The starting design is an 88-residue minibinder that lays its first helix across a helix of YkuK, an uncharacterized protein from Bacillus subtilis, and reaches a neighboring strand. Its second helix supports one edge of the contact. All structures are computed, and changes in binding are judged from predictions, not from experiments.

Target sequence: MADSFLFYNLSEAQMTFQDVMERLKAFVQKDPRSSYVLSIGTDSQVYRDYTKFITALHLHRTGKGAWGCLKNHTVDRPIHSLREKISLETAYSQETAAHILDGHLMDITDLLLPFTGEGADLTFEVHLDIGKKGLTKDLIQEMTGRITSMGIEAKIKPDSYTAFSYANRFTK

Starting binder: MSEKDLKGRLKLLYNLIKYEFPFLKAMVEKQPPSAILDSLYKLRDALEELRRNARFFSGEQQRYLAEAARRLKEMIARKERERDEEQQ

Structure prediction before any mutation:
Amino acid sequence: MADSFLFYNLSEAQMTFQDVMERLKAFVQKDPRSSYVLSIGTDSQVYRDYTKFITALHLHRTGKGAWGCLKNHTVDRPIHSLREKISLETAYSQETAAHILDGHLMDITDLLLPFTGEGADLTFEVHLDIGKKGLTKDLIQEMTGRITSMGIEAKIKPDSYTAFSYANRFTK
Amino acid sequence: MSEKDLKGRLKLLYNLIKYEFPFLKAMVEKQPPSAILDSLYKLRDALEELRRNARFFSGEQQRYLAEAARRLKEMIARKERERDEEQQ
């Protein structure tokens, strides 16, 4: 399988991570006087010979729409273990989050700082798909702890709707 | 700047520190001085502003910010030395 750290959405295919960051900054620049939530979530679907994971990166401008994109990951075997599925979902979300944290969050913050008196704000979250999976309390705490150890807020269903809704449209 | 404006600004800066600091050491270690020093100076300025406004933060938050400031100072000093050695 070729290296495919590439993203897509309905408008564009094969965006590099730099392309994605340019789109996110442009989306903020069109209305920097708004409150933003940047979120990442990964969902999966098991098939006979493989398991497909889709990571969504989503920037919500509260009350004013959103921009988003997706990245596919394929494991060349069916993964039936619930623990293994959620662990990989978390790891794929962490991978994208790490790229964001590698200097890009400062860039977005810089765009918003002049306008914090007018409602500009940024929250960065990872959404965990807890409600669909029947996860144990201990497993939920373990996955949440992995995310919060990165300094990021972990958000659990149903409050985590948007990234999962976006990703779910493409897990078939 | 009004107090509401200041609170909004401090919230955004505090969140930036919280999000970036757990990852920061790894980022600094992998990047050359020319790619990272400006970002470190921005974080230093943010930390200085947050600490000047300690009244908006709990004691636990203040201790966190003080430790972050100490660690950042060390990272900056090391990276500045690396820059200076590269220019010899």
């Amino acid at each position: 399988m070729a290296d495919s750290f590439l993203f897509y959405n309905l408008s564009e295919a094969q965006m590099t991570f730099q392309d994605v960051m340019e789109r996110l900054k442009a989306f903020v620049q069109k209305d920097p006087r708004s409150s933003y939530v940047l979120s990442i979530g990964t969902d999966s679907q098991v098939y006979r010979d493989y398991t497909k994971f889709i990571t969504a990166l989503h920037l919500h401008r509260t009350g004013k729409g959103a921009w988003g994109c997706l990245k596919n990951h394929t494991v060349d075997r069916p993964i039936h273990s619930l623990r293994e599925k959620i662990s990989l979902e978390t790891a794929y979300s962490q991978e994208t989050a790490a790229h964001i944290l590698d200097g890009h969050l400062m860039d977005i913050t810089d765009l918003l700082l002049p306008f914090t008196g007018e409602g500009a704000d940024l929250t960065f979250e990872v959404h965990l798909d807890i409600g669909k999976k029947g996860l144990t309390k201990d497993l939920i705490q373990e996955m949440t702890g992995r995310i919060t150890s990165m300094g990021i807020e972990a958000k659990i269903k149903p409050d985590s709707y948007t990234a999962f809704s976006y990703a779910n449209r493409f897990t078939k | 700047m009004s107090e509401k404006d200041l609170k909004g600004r401090l919230k955004l800066l505090y969140n930036l520190i919280k999000y970036e600091f757990p990852f920061l050491k790894a980022m600094v270690e992998k990047q050359p001085p020319s790619a990272i020093l400006d970002s470190l100076y921005k974080l230093r300025d943010a930390l200085e502003e947050l600490r000047r406004n300690a009244r908006f933060f709990s004691g636990e938050q203040q201790r966190y910010l003080a430790e972050a400031a100490r660690r950042l100072k060390e990272m900056i000093a090391r990276k500045e030395r690396e820059r200076d050695e590269e220019q010899q």

The binder's Leu12, Leu16, Tyr19 and Phe23 form a ridge over a largely nonpolar target surface that includes Leu101, Leu105, Met106, Thr109 and Leu113. The target's Asp102, Asp110 and Asp121 pair with binder lysines around the rim. Swaps are always in the binder, and the partners named for them belong to the target.

The first mutant, L12T+M27V+K30Y, alters the first helix. Leu12 nestles among Thr109, Leu112, Leu113, Thr116 and Leu122, while Met27 rests against Asp102 and Lys30 forms a salt bridge with it. The calculation strongly disfavors the mutant and finds no reliable placement for it. Shrinking a buried leucine and removing a charge pair could both contribute.

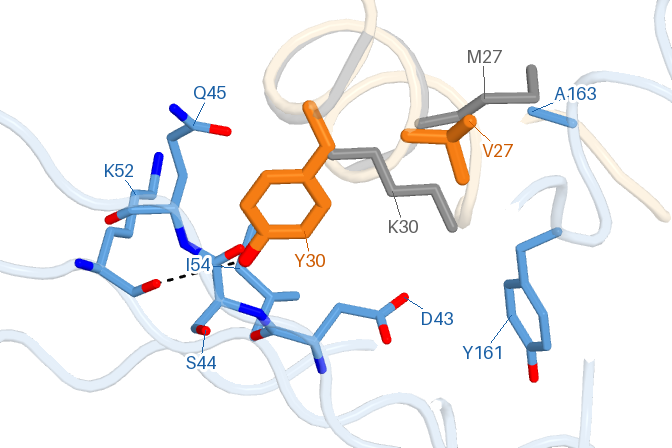
K30Y and M27V, with the binders overlaid, near target Asp43, Gln45 and Tyr161; old side chains are gray, new ones orange and target residues blue. Only one of the repeated predictions is pictured each time, with dashes for its possible hydrogen bonds; the text counts only contacts that most of the models share.

In L13M+L16T+K42Y, the outgoing Leu13 touches Leu113, Leu16 covers Leu105, Met106 and Thr109, and Lys42 reaches from the second helix to pair with Asp110. This mutant is also heavily disfavored. No dependable binding mode emerges, perhaps because threonine is too small and polar for the central patch and tyrosine lacks the lysine's charge.

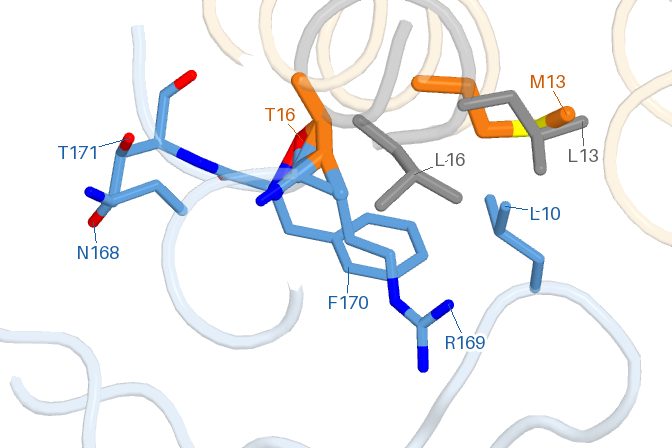
L16T and L13M, with the binders overlaid, near target Leu10, Arg169 and Phe170.

E20Q+S39Q replaces a glutamate lying against Leu101 and Met106 and a second-helix serine touching Met106. The calculation favors the pair, which becomes the baseline. Both glutamines contact Met106, Gln20 hydrogen-bonds to the backbone of Leu101, and the binder's Lys18 gains a salt bridge to Glu153. An amide probably suits position 20 because it can donate a hydrogen bond to a carbonyl and keeps charge off a nonpolar surface.

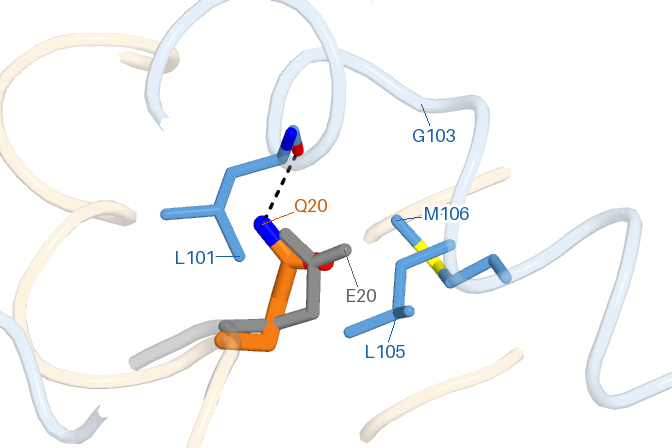
E20Q beside target Leu101, Gly103, Leu105 and Met106.

L12Y+L16I+Q39W changes both leucines flanking the target's Thr109, along with the glutamine on Met106. It is disfavored relative to the new baseline. Tyr12 keeps the leucine's neighbors and bonds to the Thr109 backbone, and Trp39 meets Gly103 and Met106, but Ile16 retains only Thr109. The binder's Arg9 and Leu13 also stop packing against Leu113. Lost nonpolar contact may outweigh the added hydrogen bonding.

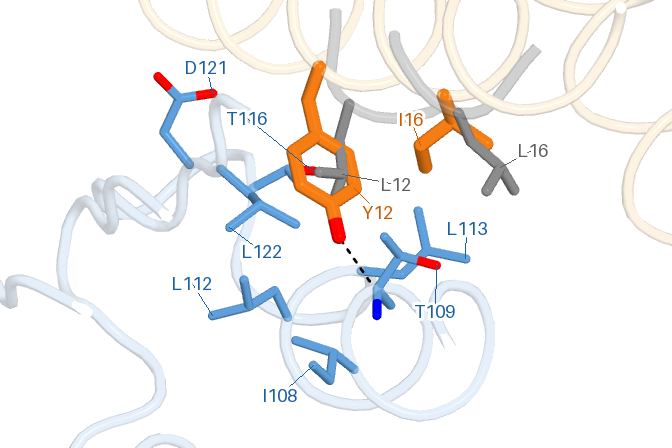
L12Y and L16I among target Thr109, Leu112, Leu113, Thr116 and Leu122.

G8Y+M27Y puts rings at opposite ends of the first helix, where Gly8 grazes Thr116 and Met27 leans on Asp102. The calculation disfavors it by a wide margin and cannot place the binder with confidence. Crowding is a plausible cause, particularly where glycine had no side chain to accommodate.

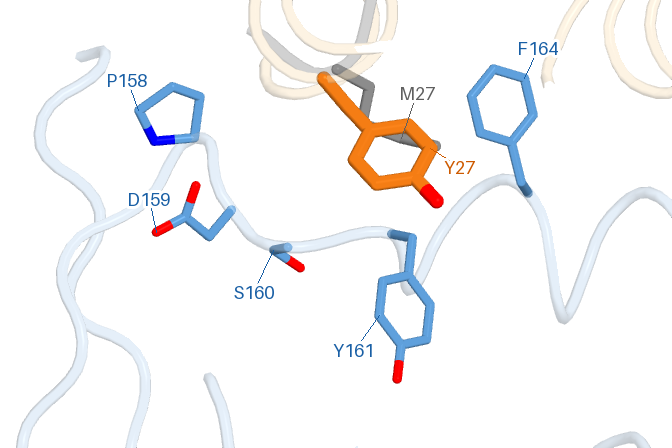
M27Y, with the binders overlaid, near target Pro158, Tyr161 and Phe164.

G8A+K42R+E48R changes the same glycine, the lysine paired with Asp110, and a second-helix glutamate with no lasting partner. It is slightly favored, and all three swaps are carried forward. Ala8 settles against Thr116, while Arg42 lies on Met106 and bridges to both Asp107 and Asp110; Arg48 remains unengaged. The gain may come from a methyl filling a small gap, from the broad guanidinium spanning neighboring carboxylates, or from both.

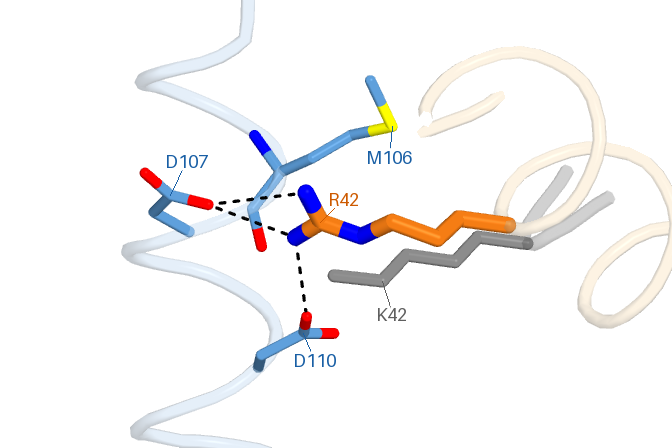
K42R with target Met106, Asp107 and Asp110.

In Q31R+Q39N, the original Gln31 hydrogen-bonds to Asp102 from the binder's loop, and Gln39 touches Met106 and bonds to the Gly103 backbone. The calculation is essentially indifferent, so the baseline stays. Arg31 makes a salt bridge with Asp102, while the shorter Asn39 keeps Met106 but loses the backbone bond. These effects may cancel, or each may be small.

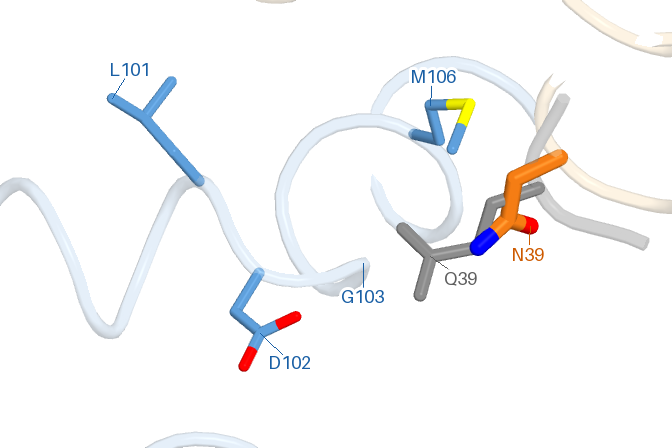
Q39N near target Leu101, Asp102, Gly103 and Met106.

I17V+K18R+L47V trims two residues with no persistent target contact and replaces a lysine that now only brushes Gly151 and Glu153. The mutant is neither favored nor disfavored and is not kept. The valines stay clear of the target and Arg18 merely skims Met150 and Gly151, suggesting that these peripheral positions tolerate conservative swaps.

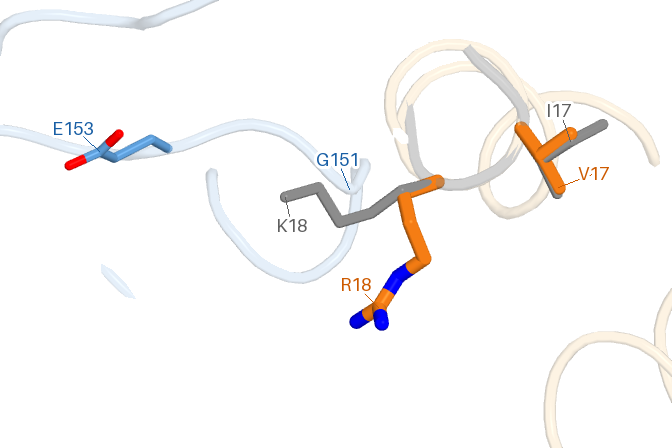
K18R and I17V, shown with target Gly151 and Glu153.

L12V+L16F+Q31R returns to the leucines around Thr109 and the loop glutamine bonded to Asp102. The calculation disfavors it. Phe16 keeps the leucine's partners and Arg31 again pairs with Asp102, but Val12 loses Thr109, Leu112 and Leu122, and the binder's Arg42 parts from Asp107. Valine seems too short to fill the pocket, although the larger ring at 16 may share the blame.

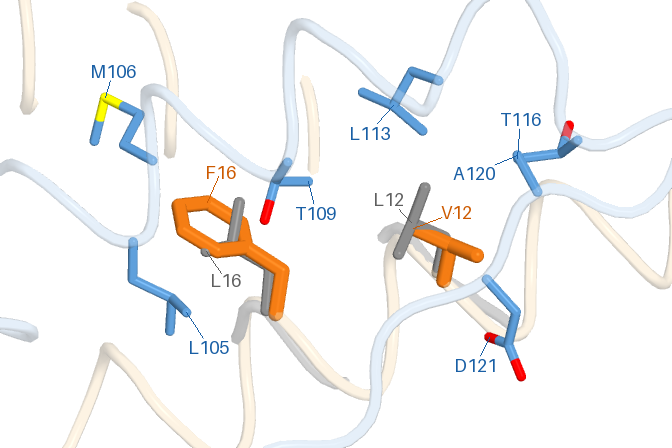
L12V and L16F against target Leu105, Met106, Thr109, Leu113 and Thr116.

Y14F+K25E+Q39S alters two first-helix residues without steady partners and restores serine where glutamine meets Gly103 and Met106. Slightly favored by the calculation, it becomes the baseline. Phe14 and Glu25 remain off the interface, Ser39 only grazes Met106, and the binder's Gln20 regains contact with that methionine. The contacts do not explain the gain, but Gln39's backbone bond appears dispensable.

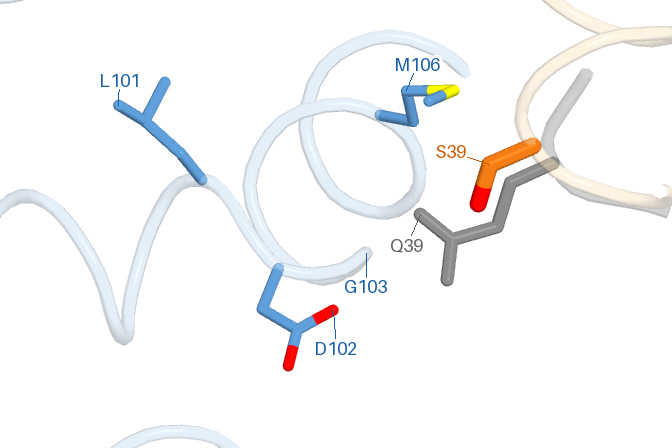
Q39S near target Leu101, Asp102, Gly103 and Met106.

R9M+Q20M+F23H replaces the arginine lying on Leu113, the glutamine bonded to the Leu101 backbone, and the phenylalanine covering Ala98, Leu101 and Asp102. This combination is disfavored. Met9 makes only glancing contact, Met20 touches Met106 without the hydrogen bond, and His23 trades Ala98 and Asp102 for Met150, bonding to its backbone. A looser fit around Leu101 is a likely cost.

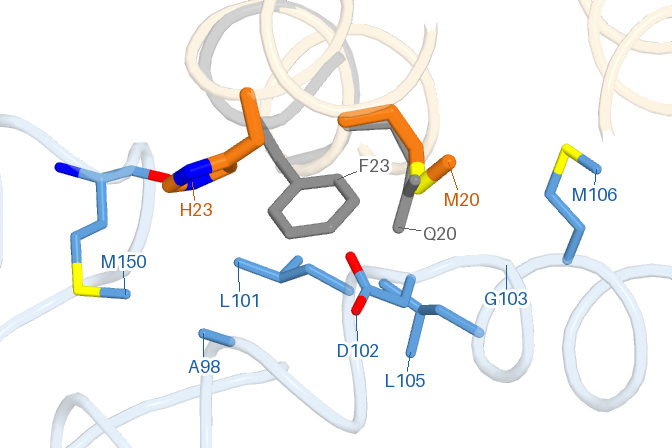
F23H and Q20M among target Ala98, Leu101, Met106 and Met150.

In A8H+Q20Y+P22Y, the outgoing alanine sits on Thr116, the glutamine on Leu101 and Met106, and the proline on Met150. The calculation strongly disfavors the mutant. His8 still meets Thr116 and Tyr20 makes backbone hydrogen bonds at Leu101, Leu105 and Met106, but Tyr22 leaves Met150 and hardly reaches Ser149 and Gly151. The contacts alone do not account for so large a drop; the combined bulk may be hard to accommodate.

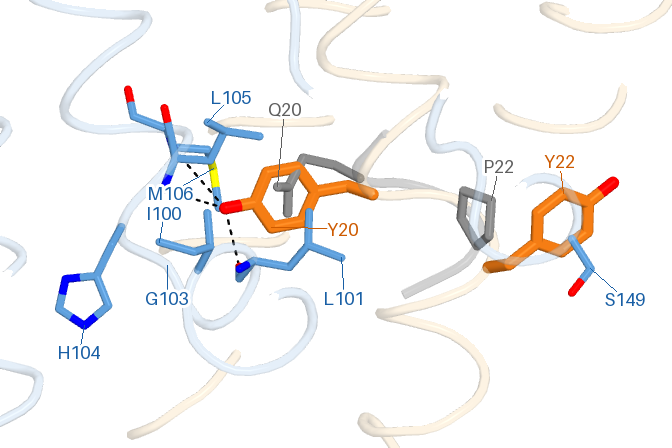
Q20Y and P22Y with target Leu101, Leu105, Met106 and Ser149.

K11N+L16F+R42Y exchanges the lysine paired with Asp121, the leucine on Met106 and Thr109, and the arginine spanning Asp107 and Asp110. It is disfavored against the baseline. Phe16 adds contact with Leu105 and Tyr42 hydrogen-bonds to Asp110, while Asn11 scarcely reaches Asp121. The salt bridges from both positions are gone, and neutral contacts probably cannot replace them on this acidic rim.

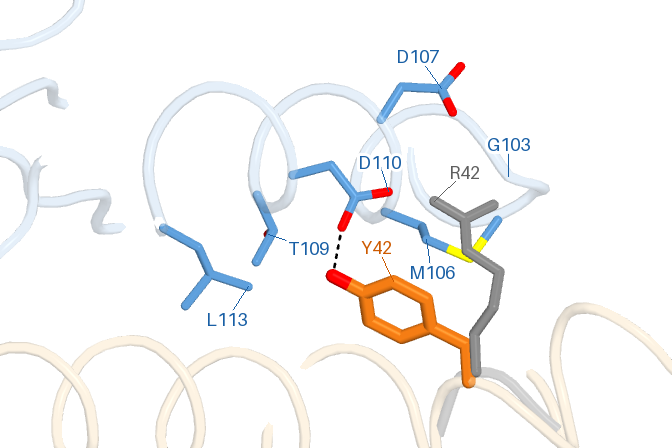
R42Y beside target Met106, Asp107 and Asp110.

D5E+K18R lengthens an aspartate resting on the target's loop at Gly117 and replaces the lysine skimming Met150 and Gly151. The calculation shows no clear preference, and the baseline stands. Glu5 keeps the same contact, and Arg18 this time forms a salt bridge with Glu153. Such a peripheral ion pair may gain little over leaving both charges in water.

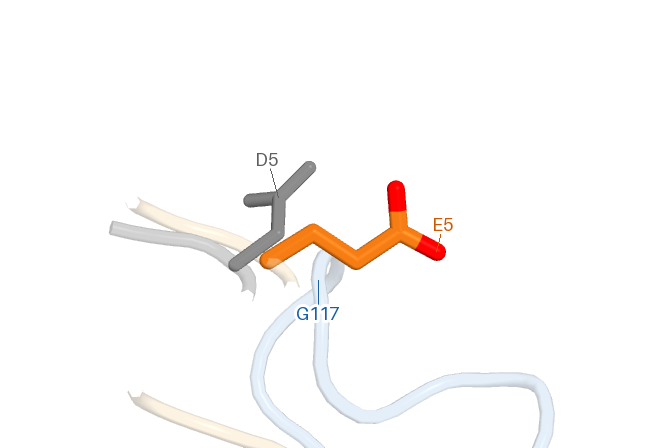
D5E next to target Gly117.

R9M+F23M+S39W changes the arginine on Leu113, the ring over Ala98, Leu101 and Asp102, and the serine at the edge of Met106. The mutant is disfavored by the calculation. Trp39 lies against Gly103 and Met106, but both new methionines touch the target only lightly, and the binder's Arg42 loses Asp107. A flexible chain at 23 probably covers this surface less well than a flat ring.

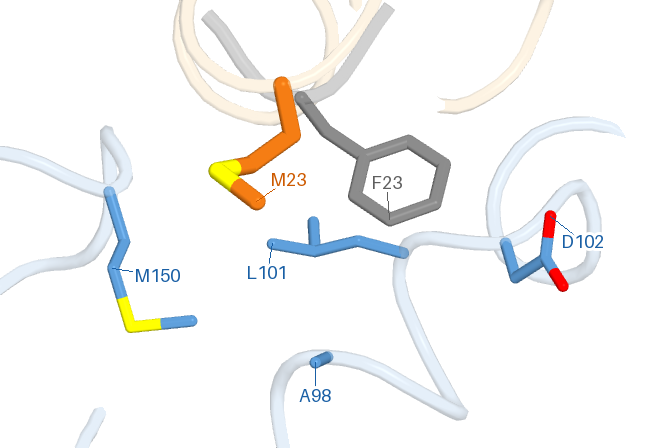
F23M with target Ala98, Leu101, Asp102 and Met150.

The best design overall is therefore the baseline reached with Y14F+K25E+Q39S. It differs from the start by G8A+Y14F+E20Q+K25E+K42R+E48R, is strongly favored over it by the calculation, and has a confidently predicted interface.

Final binder: MSEKDLKARLKLLFNLIKYQFPFLEAMVEKQPPSAILDSLYRLRDALRELRRNARFFSGEQQRYLAEAARRLKEMIARKERERDEEQQ

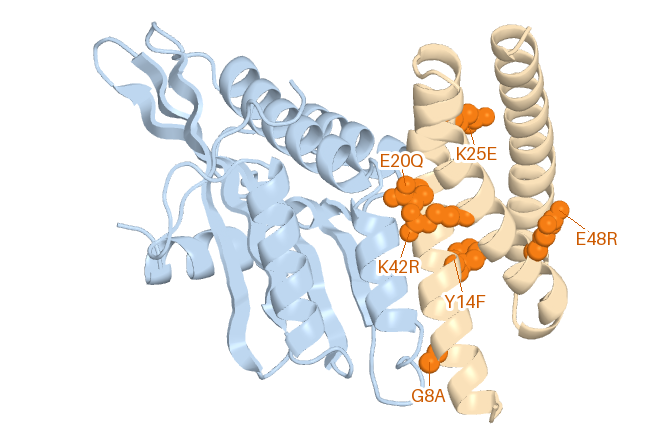
The whole final complex, with the target pale blue, the binder pale orange and side chains that differ from the start as orange spheres.

Against YkuK, the predictions favor a closely fitted nonpolar ridge: leucines at binder positions 12 and 16 around the target's Thr109, phenylalanine at 23 over Ala98 and Leu101, and proline at 22 against Met150. Tyr19, never varied, covers Leu105 and bonds to the backbone of Phe124. Beside this ridge they favor a small alanine at 8, a neutral amide at 20 for the Leu101 backbone, and positive charges facing the acidic rim, with lysine at 11 for Asp121 and arginine at 42 for Asp107 and Asp110.

Because the swaps come in groups, each single preference is an inference. Taken together, the predictions argue against reshaping the central leucines, giving up the phenyl ring at 23, placing bulky rings at 8, 20, 22 or 39, and neutralizing 11 and 42. Additional salt bridges from 18 or 31 bring no evident gain in predicted binding.